# Mutating a minibinder against a MarR family regulator

The target, a DNA-binding MarR family transcriptional regulator from Motilibacter: MDDDDLDVVINGGRVLVGIAARSLAAHATDATLPQLRALVLLRGRGALRLSELAAELDVDTSTATRLVDRLVRKGFIDRQVEQSDRRALRLSLTPAGRGLLRRMTEYRKRELREILSQLDPEERQHLRLAMAALSRVTGEAPEDAGPVAWDS

The starting design, a 63-residue minibinder: MSRRRRLMRRYIRALLSHAATLRRVYRALKRNGRVSPEMAERVLQAAEHTYREGMEELRILNA

Here is the predicted structure of the unmutated complex.
């Protein structure tokens, strides 16, 4: 593998990073980056307890509590009592929370569709196979894993 | 310093760093002139929202 191959991949990657950054910027008035991470986790895991969310976000329980309270006030998360155990609280996405994540994905797809429409079918097939291979070897999860890698 | 305080400081730094990044993006969009004023304004609002949340967490840490 030579430097020209690496440069091509780096250049192409900048396009995808730019699309993700624009999608995040366009929707960040609705939720901060840590809040968006919480929403993505709930989409992927379904319901979670507060302690599980705190562990996944690597924050202390009091920070997780405040973060969740903010998301509940915004209408993006529900807290629900388990019927079998009234002391068990589960956090799950509301339709509004799912809608926010869906709009972010649709924004990215819209930009991608414009770009990919400029490729011929063979080029699109090559890109599809290359991206699938990259996901396979890196262990990247499907779309619902979210684009919240911006907080480095 | 306690583990809780270190985690809170890291969280605050992340929020404030993100707010600063969004403000830089806003300034670049204003200079570019090719994006809608509505899009640029959304980015500025996001920066302000993120900054306020970071400052709230800082107040809690220092309480």
């Amino acid at each position: 593998m030579d430097d020209d191959d690496l440069d091509v991949v780096i250049n192409g990657g900048r396009v995808l990073v730019g699309i993700a950054a624009r999608s995040l910027a366009a929707h960040a008035t609705d939720a901060t980056l840590p809040q968006l991470r919480a929403l993505v986790l709930l989409r992927g895991r379904g319901a979670l307890r507060l302690s599980e969310l705190a562990a996944e976000l690597d924050v202390d329980t009091s920070t997780a509590t405040r973060l969740v309270d903010r998301l509940v006030r915004k209408g993006f998360i529900d807290r629900q009592v388990e019927q079998s155990d009234r002391r068990a609280l589960r956090l799950s996405l509301t339709p509004a929370g799912r809608g926010l994540l869906r709009r972010m994905t649709e924004y990215r797809k819209r930009e991608l569709r414009e770009i990919l429409s400029q490729l011929d079918p063979e080029e699109r097939q090559h890109l599809r196979l290359a991206m699938a291979a990259l996901s396979r070897v890196t262990g990247e999860a499907p779309e619902d894993a979210g684009p919240v890698a911006w907080d480095s | 310093m306690s583990r809780r305080r270190r985690l809170m400081r890291r969280y605050i730094r992340a929020l404030l760093s993100h707010a600063a990044t969004l403000r830089r993006v806003y300034r670049a969009l204003k200079r570019n002139g090719r994006v809608s004023p509505e899009m640029a304004e959304r980015v500025l609002q996001a920066a302000e929202h993120t900054y306020r949340e970071g400052m709230e967490e800082l107040r809690i840490l220092n309480a």

The binder laid two helices across a mixed surface. Its first helix ran from the target's acidic D58 and D60 past nonpolar L33 and P34 to A25. Its second ran from the target's A25 and A26 past T29 to basic R66 and R70. All structures and outcomes here came from computation, not from an assay.

Each round mutated the reference, the best design up to that point.

## Round 1: L7A, M8R, M39T

Binder L7 lay against target D60, M8 grazed target D60, T63 and R66, and M39 rested on target A26. When these mutations were introduced, predicted binding was greatly weakened. No reliable complex emerged. Smaller side chains at 7 and 39 may have cost packing, and R8 may have repelled target R66.

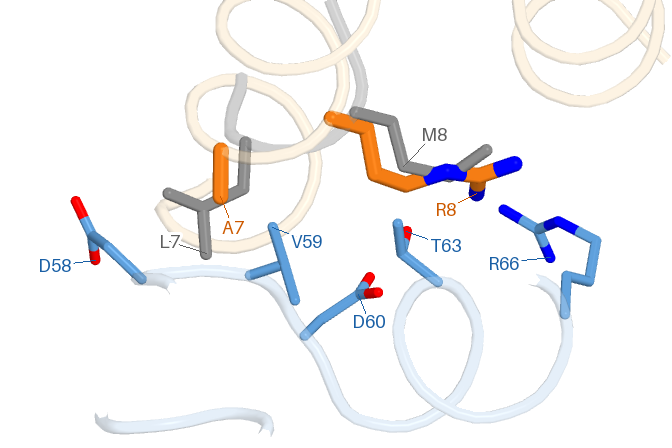
M8R and L7A near target D58, D60, T63 and R66, with old side chains gray, new ones orange and target residues blue. Only one of the repeated predictions is pictured each time, with dashes for its possible hydrogen bonds; the text follows the consensus of the predictions, so the two can differ.

## Round 2: L7R, Q45F, E53R

Binder L7 contacted target D60, and Q45 brushed target T29. Binder E53 touched target T32, hydrogen-bonded to Q35 and formed a salt bridge with R70. The modelled interaction suffered severely, leaving no dependable pose. Reversing the charge opposite target R70 was a plausible cause.

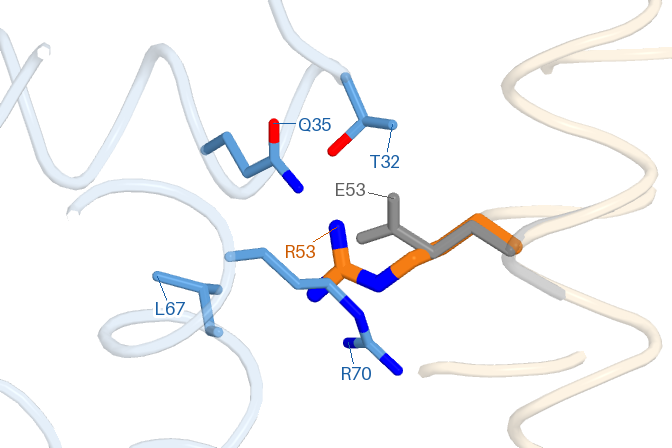
E53R laid onto the reference pose, with target T32, Q35, L67 and R70.

## Round 3: M8Q, R23Y

Binder M8 skimmed target D60, T63 and R66, while R23 had no persistent partner. The pair was evaluated for its effect on binding, and the prediction was favorable. This variant became the reference.

Q8 remained peripheral and Y23 made no steady contact, so neither directly explained the gain. Elsewhere, binder L7 reached target D58, L22 met target A21, and H49 hydrogen-bonded to the backbone of target D30.

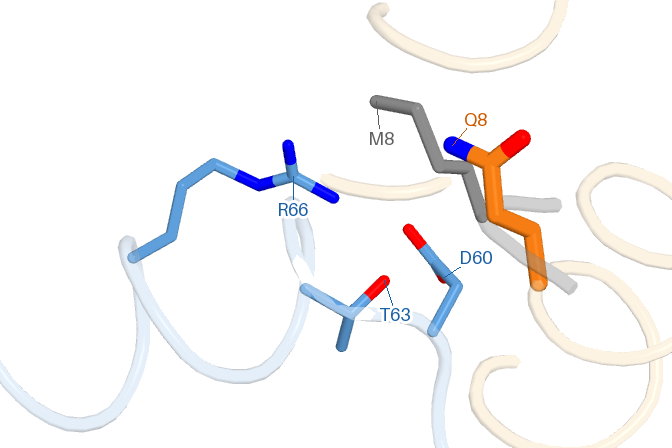
M8Q beside target D60, T63 and R66.

## Round 4: A14L, L29D, A46S

Binder A14 had no steady contact, L29 grazed target R22, and A46 grazed target L24. Once the mutations were made, the binder was predicted to grip far more tightly, and all three were carried into the new reference.

D29 formed a salt bridge with target R22, S46 lightly touched target L24, T29 and A31, and L14 had no lasting partner. Binder V25, V35 and M39 gained contacts with target G18, R22 and Y107, respectively, while E53 lost its hydrogen bond to target Q35. Pairing a carboxylate with the arginine probably helped, although no mutation was tested alone.

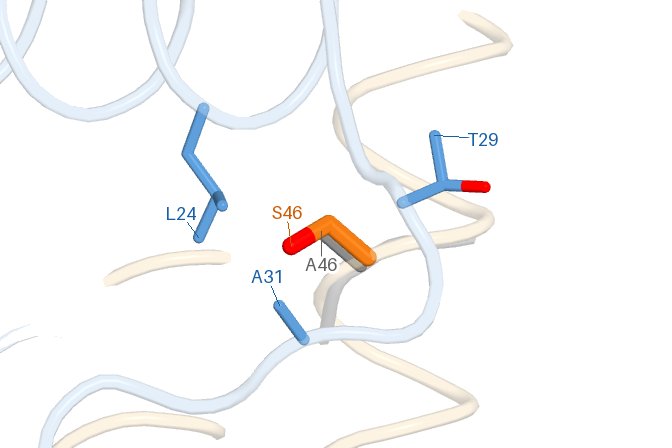
A46S with target L24, T29 and A31.

## Round 5: L7M, L22A, E57Q

Binder L7 covered target D58, V59 and D60, L22 met target A21, and E57 paired with target R66 and R70. With these mutations, predicted binding was weakened. M7 retained only target V59, A22 lost contact, and Q57 offered just a hydrogen bond to target R66. New polar contacts from binder R4 and Q8 apparently could not replace the lost packing and charge pairing.

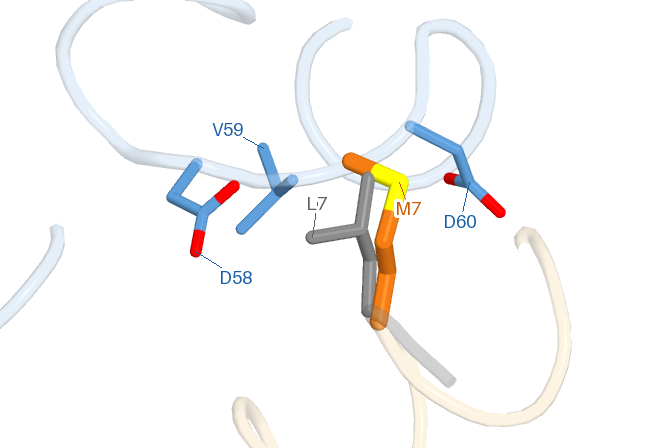
L7M with target D58, V59 and D60.

## Round 6: L7R, R24Q, E57Q

Binder L7 spanned target D58 to D60, R24 sat near the like-charged target R14, and E57 bridged target R66 and R70. The predicted interaction suffered. R7 gained a salt bridge with target D58 and Q24 removed the repulsion, but Q57 again only hydrogen-bonded to target R66. Neutralizing E57 may have outweighed those gains, though L7 was also replaced both times.

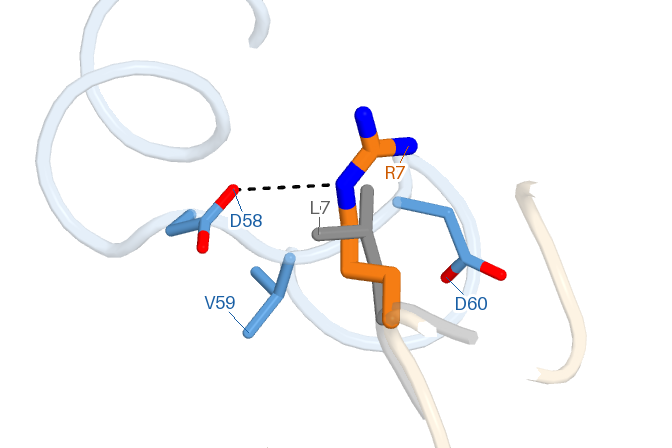
L7R with target D58, V59 and D60.

## Round 7: L7N, Q8R, E53P

Binder L7 lay along target D58 to D60, Q8 skimmed target D60, T63 and R66, and E53 engaged target T32 and R70. The computed verdict on binding was strongly unfavorable. No credible pose was found. Proline removed the acid facing target R70 and probably distorted the second helix, while N7 gave up a hydrophobic side chain.

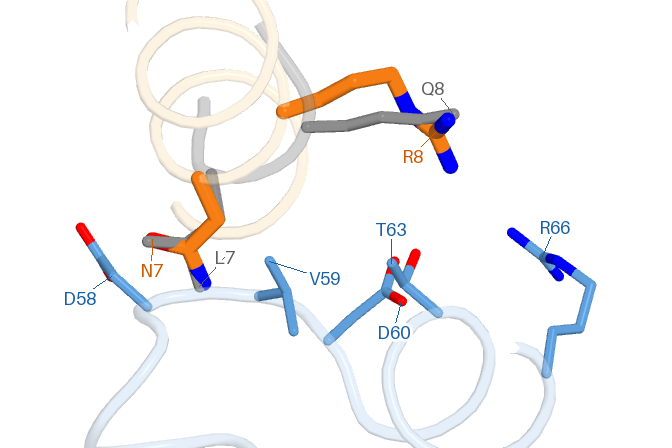
L7N and Q8R near target D58, V59, D60, T63 and R66.

## Round 8: R4K, Q45K

Binder R4 leaned on target D60, and Q45 on target T29. The variant was expected to grip about as tightly as the reference, which was retained. K4 preserved the charge and the contact, while K45 only brushed target T29, suggesting that this contact mattered little.

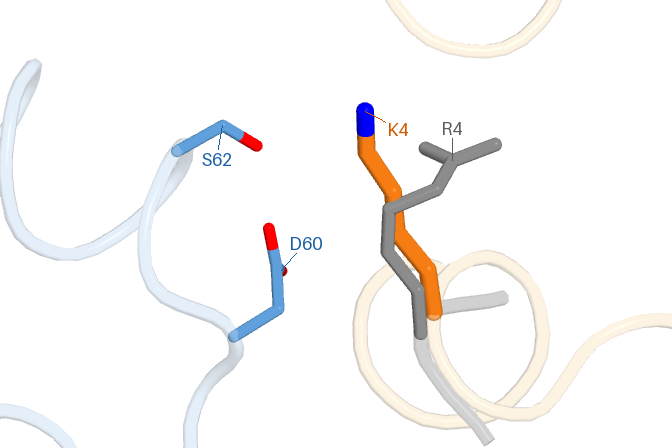
R4K with target D60 and S62.

## Round 9: H18E, M39I, H49D

Binder H18 touched target L33 and W150, M39 touched target R22, A26 and Y107, and H49 hydrogen-bonded to the backbone of target D30. When the three were replaced, modelled binding was greatly weakened.

E18 exchanged target W150 for P34, I39 kept only target R22, and D49 lost the hydrogen bond. Binder R42 also lost contacts with target A25, A26 and T29. Isoleucine's shorter reach and an acid beside target D30 may both have contributed.

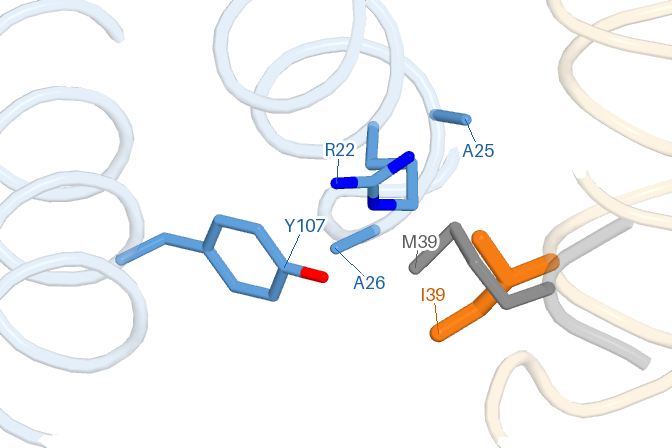
M39I with target R22, A25, A26 and Y107.

## Round 10: Y11F, S17A, V43I

Binder Y11 nestled against target P34, V59 and T63, S17 grazed target D151, and V43 contacted target R22. The predicted interaction was essentially unaffected, and the reference stood. F11 kept the same partners, so the ring seemed to matter more than the hydroxyl. A17 lost contact, and I43 shifted to target A25.

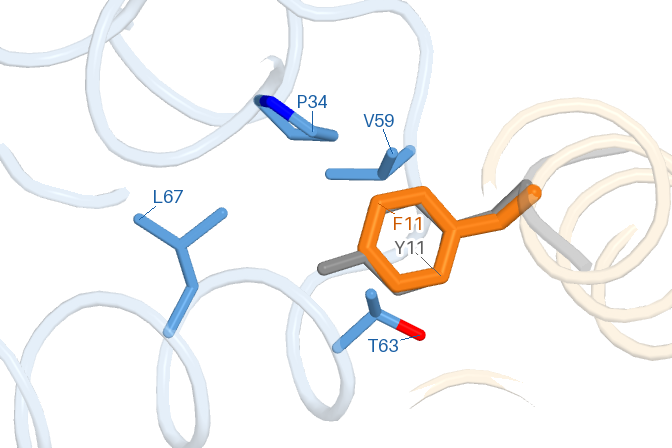
Y11F with target P34, V59, T63 and L67.

## Round 11: R34K, E56R

Binder R34, in the connecting loop, hydrogen-bonded to target Q118, and E56 brushed target R70. The predicted effect on binding was neutral, and neither mutation was kept. K34 only grazed target Q118. R56 brought positive charge near target R70, whose salt bridge to binder E57 disappeared. That bridge seemed dispensable while binder E53 still paired with the same arginine.

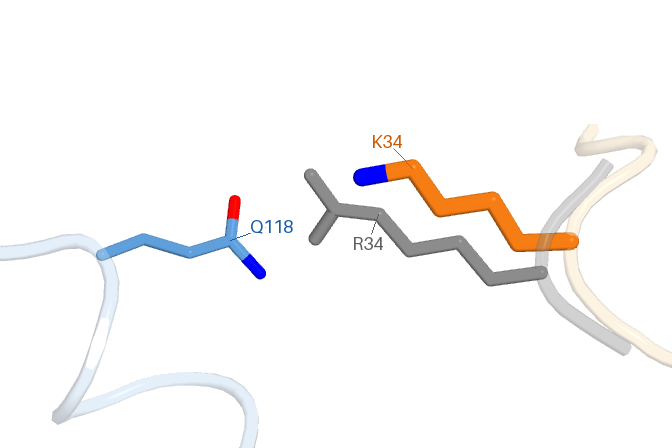
R34K beside target Q118.

## Round 12: D29S, R34S, I60V

Binder D29 paired with target R22, R34 bonded to target Q118, and I60 rested on target R66. Once they were mutated, the binder was predicted to grip more loosely. S29 lost the salt bridge, S34 lost contact, and V60 only skimmed target R66. Since the loop's hydrogen bond had just proved expendable, the missing acid was the likelier cause.

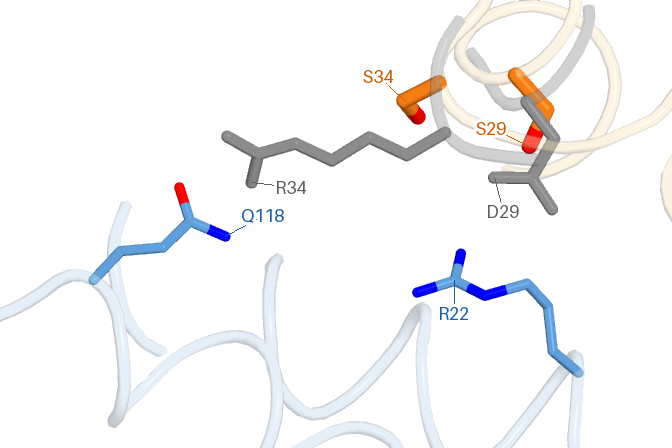
D29S and R34S with target R22 and Q118.

## Round 13: R34I, V35I, S46M

Binder R34 bonded to target Q118, V35 touched target R22, and S46 grazed target L24, T29 and A31. These mutations left predicted binding essentially unchanged and were not adopted. I34 lost contact, I35 stayed on target R22, and M46 spread across target A21, L24, A25 and T29. The extra packing brought no net gain, perhaps offset by the other changes.

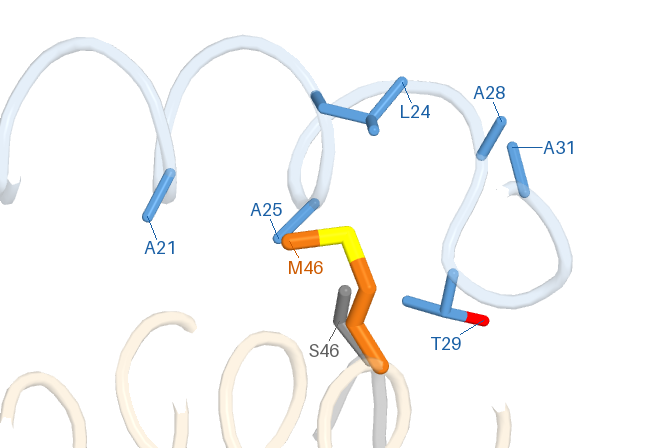
S46M with target A21, L24, A25, T29 and A31.

## Round 14: V25R, H49P

Binder V25 fitted against target G18 and A21, and H49 bonded to the backbone of target D30. The modelled interaction suffered badly. R25 added contact with target V17, but placed a bulky cation between target R14 and R22. P49 lost the hydrogen bond and may have bent its helix, as binder R42 and Q45 both left target T29.

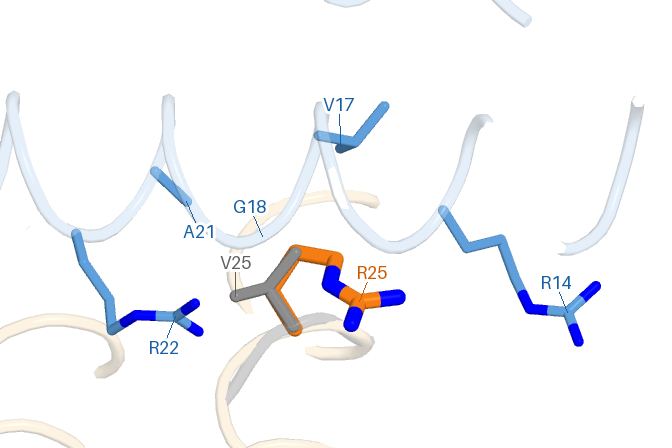
V25R with target R14, V17, G18, A21 and R22.

## Round 15: S46N, H49K

Binder S46 lightly touched target L24, T29 and A31, and H49 bonded to the backbone of target D30. The prediction for binding was unfavorable. N46 gained backbone hydrogen bonds to target T29 and A31, but K49 lost the bond to target D30, and binder R42 lost its bond to target A25. Histidine may have suited this loop better than flexible lysine.

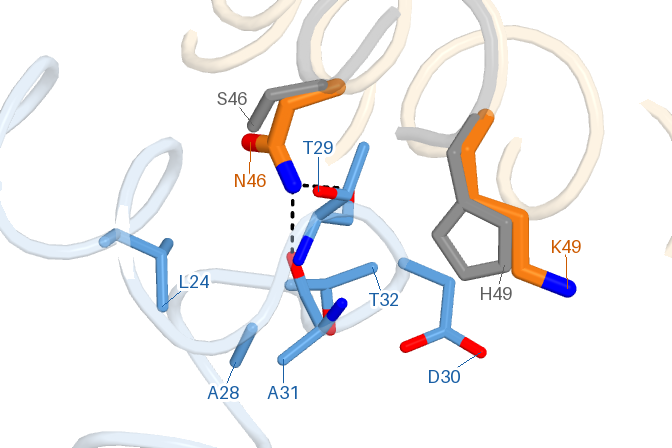
S46N and H49K with target T29, D30, A31 and T32.

## Round 16: H18D, R42E, I60V

Binder H18 touched target L33 and W150, R42 bonded to the backbone of target A25 and A26, and I60 met target R66. The variant was predicted to grip about as tightly as the reference, which stayed. D18 kept only target L33, E42 lay against target A25 and T29 without those hydrogen bonds, and V60 still reached target R66. Neither H18 nor R42 appeared indispensable.

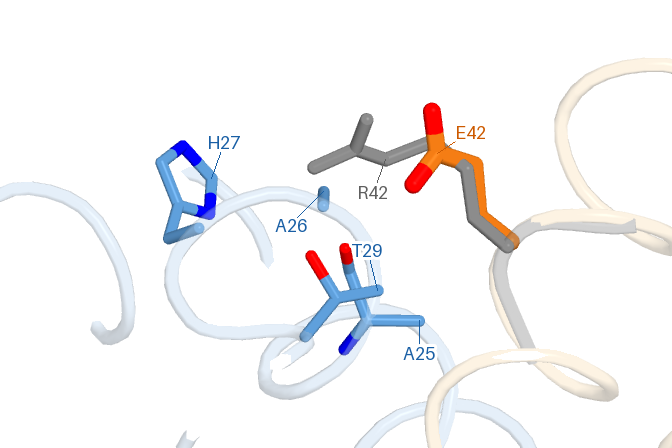
R42E with target A25, A26, H27 and T29.

## Round 17: R4I, R10L, E53Y

Binder R4 contacted target D60, while R10 and E53 formed salt bridges with target D58 and R70, respectively. With these substitutions, predicted binding was greatly weakened. The complex could not be modelled reliably, probably because complementary charges had been stripped from both helices.

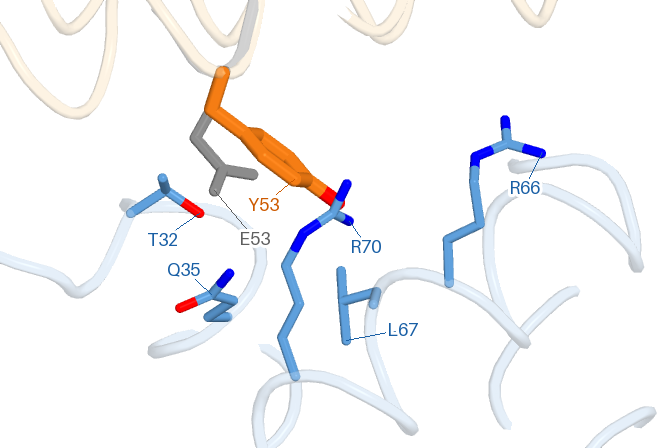
E53Y laid onto the reference pose, with target T32, Q35, R66 and R70.

## Round 18: R24Q, V25G, E56K

Binder R24 sat near target R14, V25 covered target G18 and A21, and E56 grazed target R70. The computed interaction suffered heavily, with no trustworthy pose. Because a positive charge at 56 had been tolerated earlier, glycine was a leading suspect: it removes packing and tends to destabilize helices.

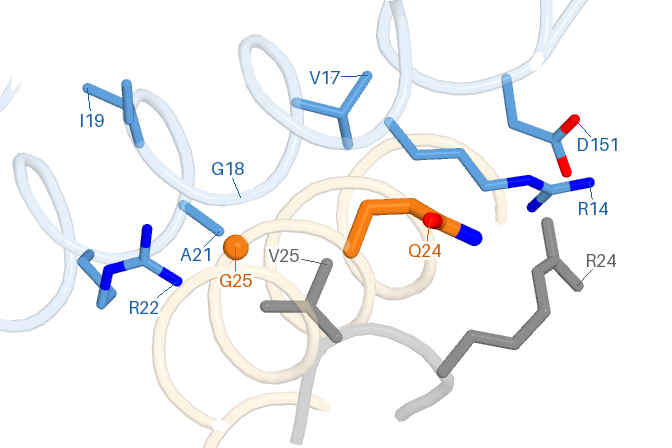
V25G and R24Q laid onto the reference pose, with target R14, G18, A21 and R22.

## Round 19: H18M, R42F

Binder H18 touched target L33 and W150, and R42 bonded to the backbone of target A25 and A26. The modelled effect on binding was strongly unfavorable. M18 traded target W150 for P34, and F42 touched target A25 and T29 without hydrogen bonding. Round 16 had tolerated similar losses, so the contacts did not explain this drop.

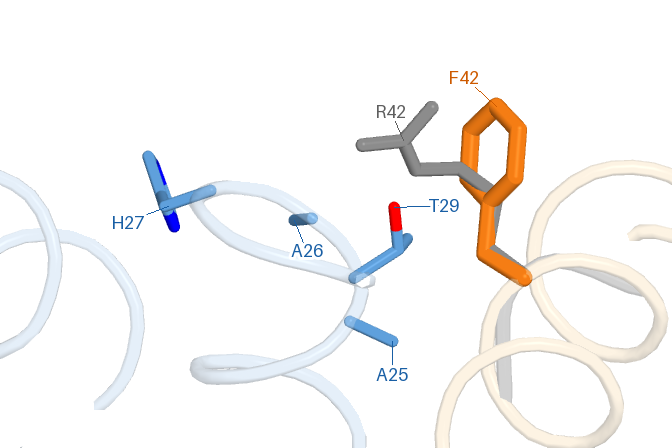
R42F with target A25, A26, H27 and T29.

## What the target wants from a binder

The best design came from round 4 and carried M8Q, A14L, R23Y, L29D and A46S. It had a confidently modelled interface and was predicted to bind far better than the start.

Its sequence: MSRRRRLQRRYIRLLLSHAATLYRVYRADKRNGRVSPEMAERVLQSAEHTYREGMEELRILNA

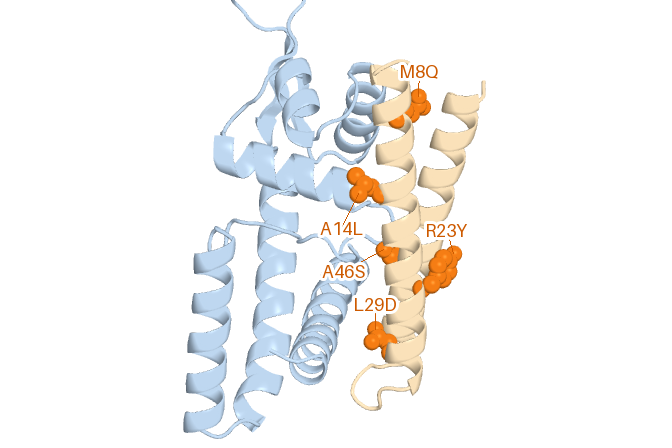
The final complex, with the target pale blue, the binder pale orange and side chains that differ from the start as orange spheres.

Since mutations always came in groups, the preferences at individual positions were inferences. The predictions favored acids facing the target's arginines: binder D29 at R22, E53 at R70, and E57 at R66 and R70. Every variant that replaced E53 lost a reliable pose. Opposite target D58, they favored keeping binder R10.

For packing, they favored leucine at binder position 7 along target D58 to D60, an aromatic ring at 11 against target P34, valine at 25 over target G18 and A21, and methionine at 39 reaching target Y107. Histidine at 49 suited the backbone of target D30. Binder positions 4, 34 and 56 appeared more permissive.

The predictions argued against proline or glycine in the contacting helices, arginine at binder positions 8 or 25, and pairing methionine at 18 with phenylalanine at 42. They also gave no support to adding contacts at the expense of the established charge pairs.